The starting design was an antibody Fv directed at a DUF3240 domain-containing protein from Pseudomonadota.

Target sequence: MADFCLTLICPPTVEEKLLDVLLANAGSEVFTSTPTHSHGSGQQRLSATEQVMGRSRAMQVSVLLTTEELEQLRALLQRDFAGTGVRYWATPLALDGEFA

Starting design: VH: DVQLQESGPSLVKPSQTLSLTCSVTGDVDIRELISWIRKFPGNRLEYMGFVQENGSAFYNPSLKSRISITRDTSKNQYYLDLNSVTTEDTATYYCANSGLDYWGQGTLVTVSA VL: DIVLTQSPATLSVTPGNSVSLSCRASQSVSEFLHWYQQKSHESPRLLIKYADQLQSGIPSRFSGSGSGTDFTLSINSVETEDFGMYFCQQDLKLPLTFGGGTKLEIK

Backbone model:
């Protein structure tokens, strides 16, 4: 049973590594990823093309986690993704399920 | 830059609790987690666990209920307690930051009758 | 736990020669393999992250390669200051694990 939905926004340069950590540690949890663009955030690490356009490509990833999984995943991500510009938030779930 | 320093007794008797302090100074991020790692005679390294900014901790299953890692947010100090030690717990103990790129100098703890 | 097996256990080399150190993981760690140097009476020093990313302040004679299960640390033209222990470490999964180390010593 999941307690939270963890949502992350990552730049394309770290997408593969982020997905590898999620696949290794989210167990059998289903997660989704969606291409998107970030707006209004700092200009750090933007390519020259991105600076001209005033936006950057990003990937939004969402995964359902127990409290224990969330805390362990946060620690792994803090270790390897600090300074990369990955942003995240966790939303508590009132309910989760599957129609089988 | 972050600086870490371990402190505590260098000699502990079997069956007692080994207690160490990690003092952290410098440019400390409030989201920093602190890990404890030990190095046995013979150069084997073991990751012991961590504590996060909100007090959540992870412990290596090899240490089970013998280990406790806590923090004092007001002092930027982090504590390792290892209960019921034996001579096999003789090691150099290190604390390190989230990225394991800043380590303390290490403190040798000998468990001996 | 993910077991990291380093070989050789000891490597004797004359300064000026090049060496390669091996680290093999019991299951894939993707790119999440890092290399440390530890000299006597010192703390571990991070050399390389993510298999091949040389850390700031580390001499360019150090390089890394590999992914998945097989990883190599290379030292081109070993200098006397390079002697000591070398450890690989994975952080794809908890608990974090280290290899058994390779001792690099003067021949």
């Amino acid at each position: 049973m999941a307690d939270f939905c963890l949502t992350l926004i990552c730049p394309p340069t770290v997408e593969e590594k982020l997905l590898d950590v999620l696949l290794a540690n989210a167990g059998s949890e289903v997660f989704t990823s969606t291409p998107t663009h970030s707006h209004g955030s700092g200009q750090q690490r933007l390519s020259a093309t991105e600076q001209v356009m005033g936006r950057s490509r990003a990937m939004q990833v969402s995964v359902l986690l127990t409290t224990e999984e969330l805390e362990q995943l946060r620690a792994l991500l803090q270790r390897d993704f600090a300074g990369t510009g990955v942003r995240y938030w966790a939303t508590p779930l009132a309910l989760d399920g599957e129609f089988a | 830059d972050v600086q870490l320093q371990e402190s505590g007794p260098s000699l502990v008797k079997p069956s007692q609790t080994l207690s160490l302090t990690c003092s952290v100074t410098g440019d400390v991020d409030i989201r920093e987690l602190i890990s404890w790692i030990r190095k046995f005679p013979g150069n084997r390294l073991e990751y012991m666990g961590f504590v996060q900014e909100n007090g959540s901790a992870f412990y290596n299953p090899s240490l089970k209920s013998r280990i406790s890692i806590t923090r004092d947010t007001s002092k930027n100090q982090y504590y390792l307690d290892l209960n019921s030690v034996t001579t096999e717990d003789t090691a150099t103990y290190y604390c390190a930051n989230s990225g394991l790129d800043y380590w303390g100098q290490g403190t040798l703890v000998t468990v001996s009758a | 736990d993910i077991v990291l097996t380093q070989s050789p256990a000891t490597l004797s080399v004359t300064p000026g020669n090049s060496v390669s150190l091996s680290c093999r993981a019991s299951q894939s760690v993707s790119e999440f393999l890092h290399w440390y140097q530890q000299k006597s009476h010192e703390s571990p020093r991070l050399l390389i992250k993510y298999a091949d990313q040389l850390q700031s302040g580390i001499p360019s004679r150090f390089s890394g390669s590999g992914s998945g299960t097989d990883f190599t640390l290379s030292i081109n033209s070993v200098e006397t200051e390079d002697f000591g222990m070398y450890f690989c470490q994975q952080d794809l999964k908890l608990p974090l694990t280290f290899g058994g180390g390779t001792k690099l010593e003067i021949k």

The Fv sat on a helical surface, with heavy CDR-H2 against target Glu71, Arg74 and Ala75, and the light loops spanning target Lys17 to Asn25 and reaching Asp80. Both chains met target Arg79. Numbering is sequential along each chain rather than by an antibody scheme.

All structures and outcomes reflect a prediction model's view of the interface, not laboratory measurements. Each variant was built on and compared with the baseline, the best design so far, and its changes were kept only if it did better.

## Heavy Glu53 and Ser98

The first variant had aspartate in place of heavy Glu53, which formed a salt bridge with target Arg74, and tryptophan in place of heavy Ser98, whose backbone hydrogen-bonded to target Arg79. Predicted binding was greatly reduced. No reliable pose emerged, and neither change could be blamed individually.

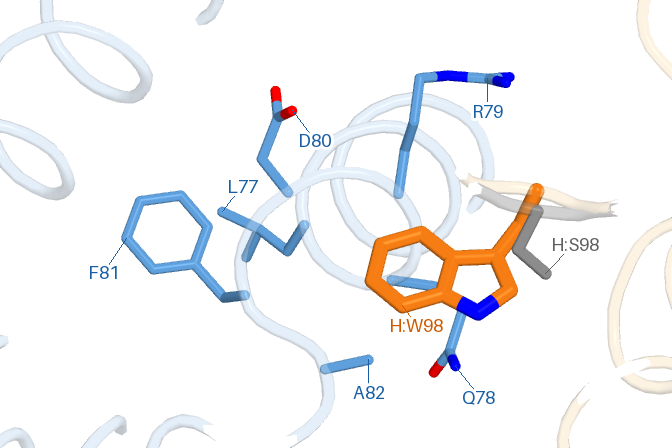
Tryptophan in place of heavy Ser98, overlaid on the baseline pose near target Arg79 and Asp80, with the old side chain gray, the new one orange and target residues blue. Dashes in these pictures mark polar contacts in a single prediction; the text follows the consensus of the predictions, so the two can differ.

## Light Leu94

Phenylalanine was introduced in place of light Leu94, which packed against target Gln72 and Leu76. For modelled binding, this was detrimental. The ring kept Gln72 and the backbone gained a hydrogen bond to target Asn25, but the Leu76 contact disappeared. Leucine probably fitted that nonpolar neighbor better.

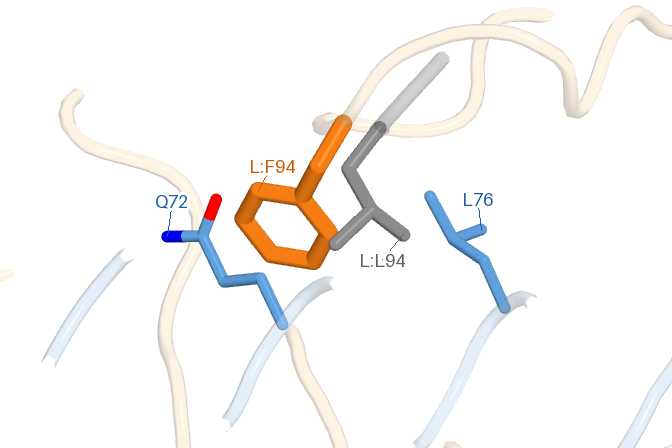
Phenylalanine in place of light Leu94, with target Gln72 and Leu76.

## Heavy Gln52 and Ser56

This variant combined leucine in place of heavy Gln52 with threonine in place of heavy Ser56. The glutamine hydrogen-bonded to target Glu71 and Arg74 and rested on Ala75, while the serine touched Glu71. The pair weakened predicted affinity. Both new residues packed against the target, but leucine could not supply the amide's hydrogen bonds, a plausible though unisolated cause.

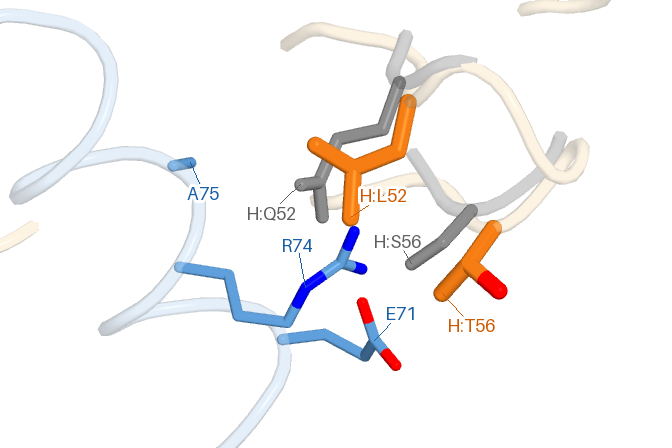
Leucine and threonine in place of heavy Gln52 and Ser56, with target Glu71, Arg74 and Ala75.

## Light Asp91 and Leu92

Serine went in place of light Asp91, which lay against target Arg79 and near the like-charged Asp80. Isoleucine went in place of light Leu92, which touched target Val21 and Ala24 and made a backbone hydrogen bond to Asn25. So engineered, the Fv was predicted to be a tighter partner, and it became the baseline. Ser91 hydrogen-bonded to Asp80, while Ile92 preserved leucine's contacts. Relief of charge repulsion was a likely contributor, although the changes were not tested separately.

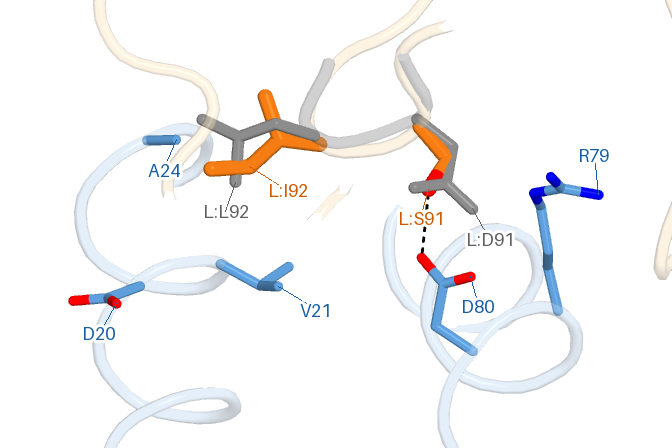
Serine and isoleucine in place of light Asp91 and Leu92, with target Val21, Ala24, Arg79 and Asp80.

## Light Phe32

Isoleucine was placed at light Phe32, whose ring lay across target Lys17, Val21, Asp80 and Phe81. With it installed, the Fv was an inferior binder in the model. Isoleucine only grazed the first three residues, suggesting that the patch needed a broad nonpolar ring.

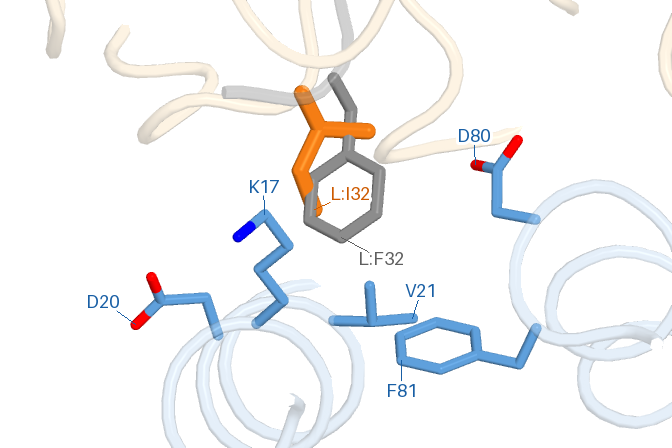
Isoleucine in place of light Phe32, with target Lys17, Val21, Asp80 and Phe81.

## Light Leu94

Lysine was tried in place of light Leu94, the contact for target Gln72 and Leu76. The variant was predicted to bind far worse. It yielded no dependable pose, though a charge beside Leu76 may have been poorly accommodated.

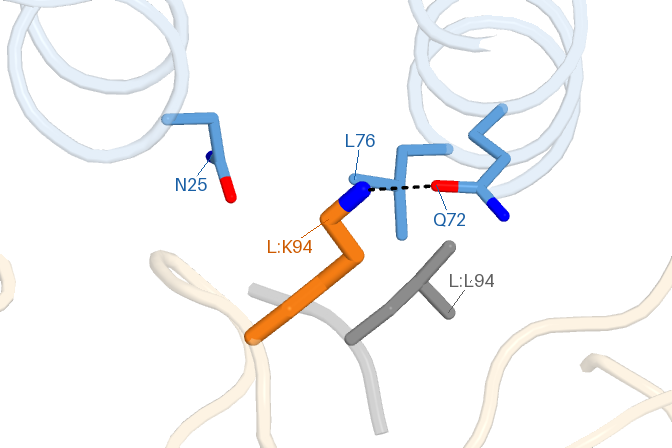
Lysine in place of light Leu94, with target Asn25, Gln72 and Leu76.

## Heavy Gln52

Isoleucine alone went in place of heavy Gln52, the hydrogen-bonding partner of target Glu71 and Arg74. Computed binding was reduced. Isoleucine made only marginal contact, and heavy Ser56 also lost Glu71. As with leucine, a nonpolar side chain seemed ill suited to these charged neighbors.

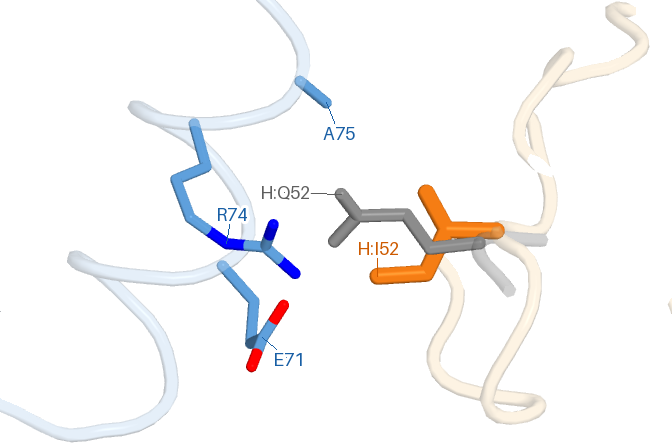
Isoleucine in place of heavy Gln52, with target Glu71, Arg74 and Ala75.

## Heavy Gly99

Threonine was introduced in place of heavy Gly99, a CDR-H3 residue whose backbone hydrogen-bonded to target Arg79. For predicted binding, the change was beneficial, and it joined the baseline. Threonine retained that bond and also packed against the arginine, apparently filling space that glycine had left empty.

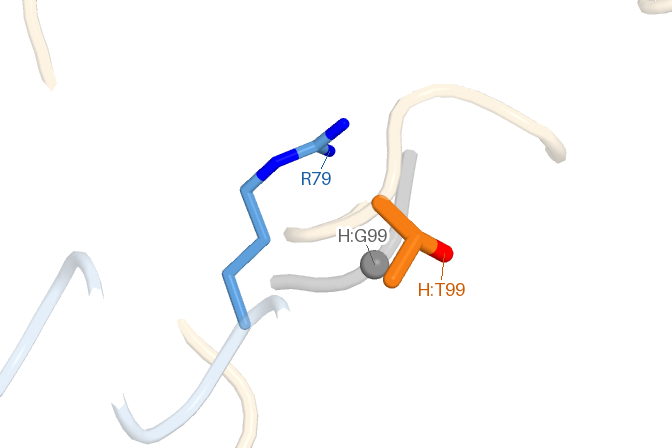
Threonine in place of heavy Gly99, with target Arg79.

## Heavy Arg31

The next variant had threonine in place of heavy Arg31, which brushed target Gln78 from CDR-H1. This left modelled affinity about as it was, and arginine stayed. Threonine made no consistent contact, so the position probably contributed little with either residue.

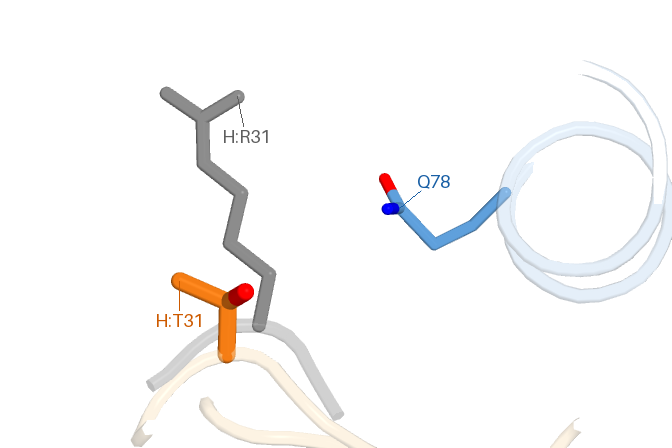
Threonine in place of heavy Arg31, with target Gln78.

## Heavy Glu53 and light Phe32

Valine in place of heavy Glu53, the salt-bridge partner of target Arg74, was paired with histidine in place of light Phe32, which covered target Lys17, Val21, Asp80 and Phe81. The prediction was for a much looser partner. Valine held no lasting contact, and heavy Gln52 lost its bonds to target Glu71. Histidine touched Lys17 and hydrogen-bonded to target Asp20 but left the rest of the patch. Losses on either chain could have been responsible.

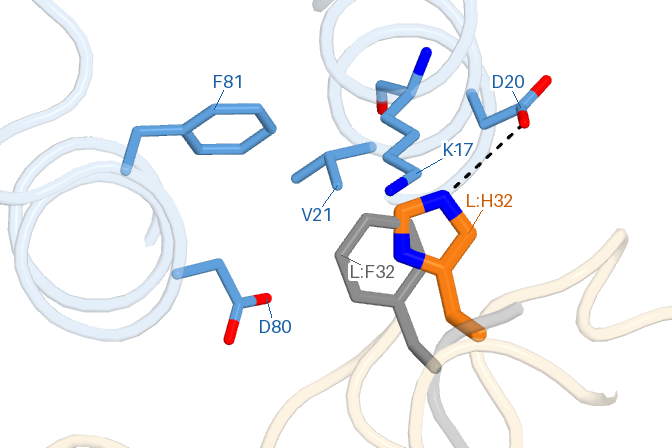
Histidine in place of light Phe32, with target Lys17, Asp20, Val21, Asp80 and Phe81.

## Heavy Glu53 and Thr99

Tyrosine went in place of heavy Glu53, which paired with target Arg74, and asparagine in place of heavy Thr99, which bonded to and packed against target Arg79. With both installed, the Fv was expected to be a far inferior binder. Tyrosine found no stable partner and asparagine scarcely reached Arg79. The hold on both arginines had loosened, but each change's share was unresolved.

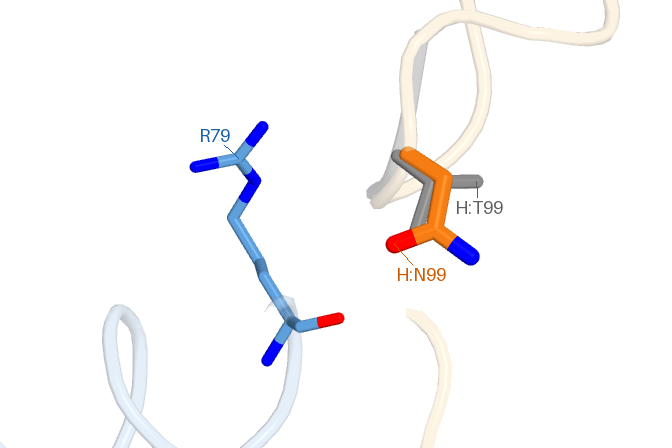
Asparagine in place of heavy Thr99, with target Arg79.

## Heavy Gln52

Lysine was put in place of heavy Gln52, which hydrogen-bonded to target Glu71 and touched Ala75. This variant bound far worse in the prediction. The pose shifted, with lysine contacting target Val52 instead of Glu71, and heavy Leu33, Ser56 and Thr99 all lost contacts. A longer, positive side chain may have been unable to substitute for the neutral amide so near target Arg74.

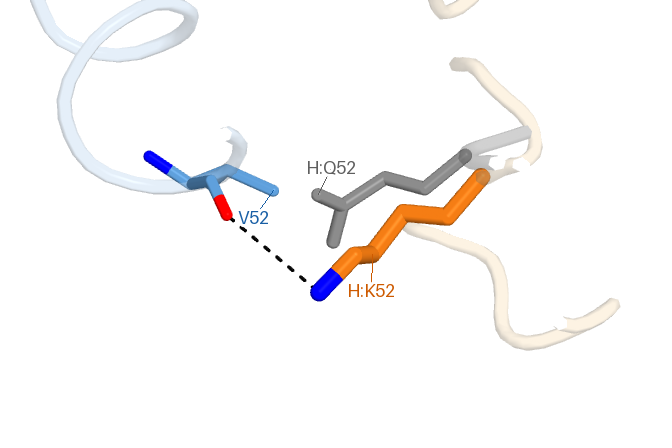
Lysine in place of heavy Gln52, with target Val52 and the baseline binder overlaid on the variant's pose.

## Light Lys93

Aspartate was tried in place of light Lys93, which only skimmed target Ala24, Asn25 and Leu76. Predicted binding fell sharply. No trustworthy pose was obtained, and the lysine's sparse contacts did not explain so large an effect.

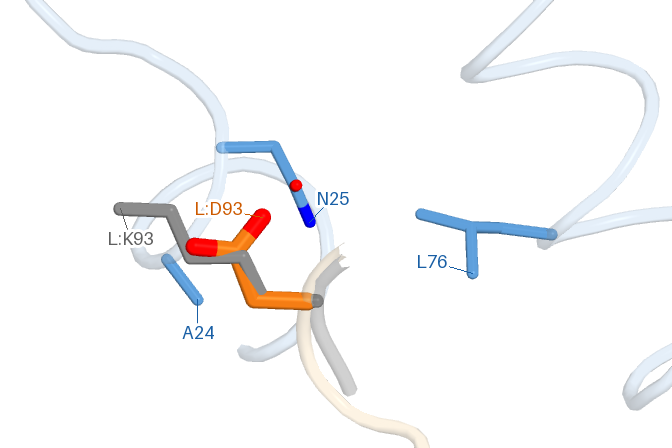
Aspartate in place of light Lys93, overlaid on the baseline pose with target Ala24, Asn25 and Leu76.

## Light Tyr50

Phenylalanine went in place of light Tyr50, a CDR-L2 residue that packed against and hydrogen-bonded to target Asp80. In terms of computed binding, this was beneficial, and it was carried into the baseline. The ring kept its packing without the hydrogen bond. The hydroxyl may have been dispensable because light Ser91 also bonded to Asp80, but the contacts did not account for the gain.

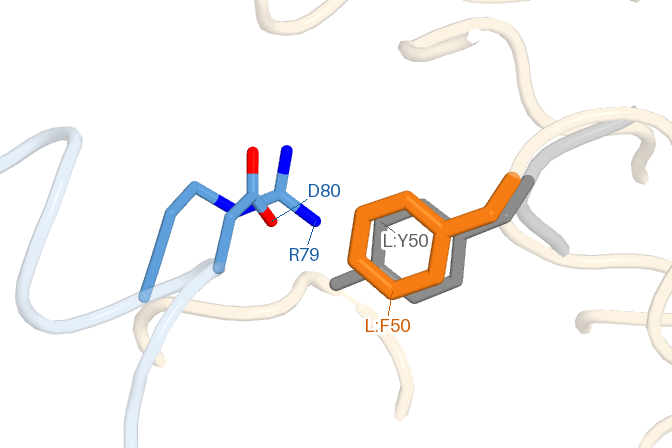
Phenylalanine in place of light Tyr50, with target Arg79 and Asp80.

## Light Ser91

Tyrosine was introduced in place of light Ser91, which by now hydrogen-bonded to both target Arg79 and Asp80. The change greatly weakened predicted affinity. Tyrosine packed against both but bonded to neither, and Arg79 exchanged its bond to heavy Thr99 for bonds to heavy Ser35 and Tyr47. The bulky ring probably disturbed a site suited to a small, neutral polar residue.

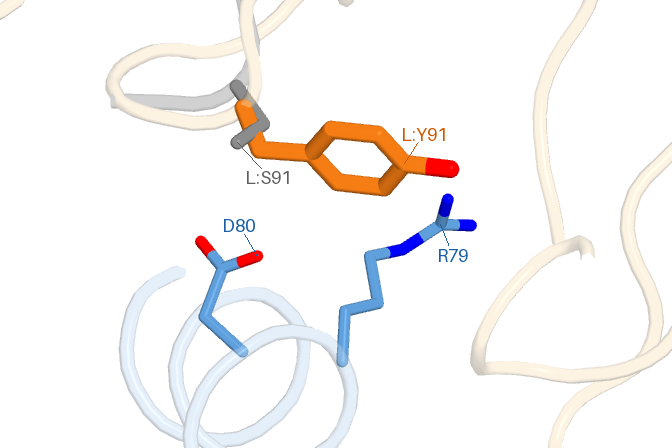
Tyrosine in place of light Ser91, with target Arg79 and Asp80.

## Light Leu94

Arginine was tested in place of light Leu94, still packed against target Gln72 and Leu76. The model indicated a much looser partner. As with lysine, no pose could be assigned reliably, consistent with a site that disfavored long, positive side chains.

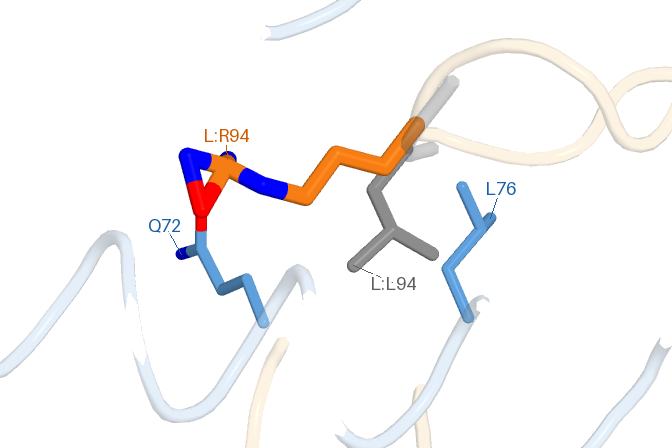
Arginine in place of light Leu94, with target Gln72 and Leu76.

## The resulting design and the target's preferences

The best design carried heavy Thr99 and light Phe50, Ser91 and Ile92. It was predicted to bind far better than the starting Fv, with a confidently modelled interface.

Final design: VH: DVQLQESGPSLVKPSQTLSLTCSVTGDVDIRELISWIRKFPGNRLEYMGFVQENGSAFYNPSLKSRISITRDTSKNQYYLDLNSVTTEDTATYYCANSTLDYWGQGTLVTVSA VL: DIVLTQSPATLSVTPGNSVSLSCRASQSVSEFLHWYQQKSHESPRLLIKFADQLQSGIPSRFSGSGSGTDFTLSINSVETEDFGMYFCQQSIKLPLTFGGGTKLEIK

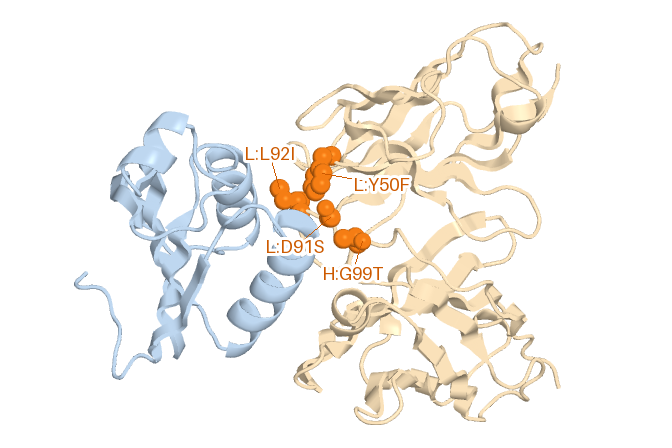
The final complex, with the target pale blue, the binder pale orange and side chains that differ from the start as orange spheres.

Around target Arg79 and Asp80, the predictions favored compact, uncharged side chains at light 91 (serine) and heavy 99 (threonine), with phenylalanine at light 50. They also favored nonpolar packing from light Phe32 over target Val21 and Phe81, light Ile92 against target Val21 and Ala24, and light Leu94 against target Leu76. Target Glu71 was best served by the amide of heavy Gln52, while heavy Leu33 and Phe50 covered target Ala75.

The predictions argued against a large ring at light 91, a smaller side chain at light 32, an aromatic or positive residue at light 94, aspartate at light 93, and aliphatic residues or lysine at heavy 52. Keeping heavy Glu53 also seemed prudent, although it was never changed alone and its salt bridge was not among the final contacts.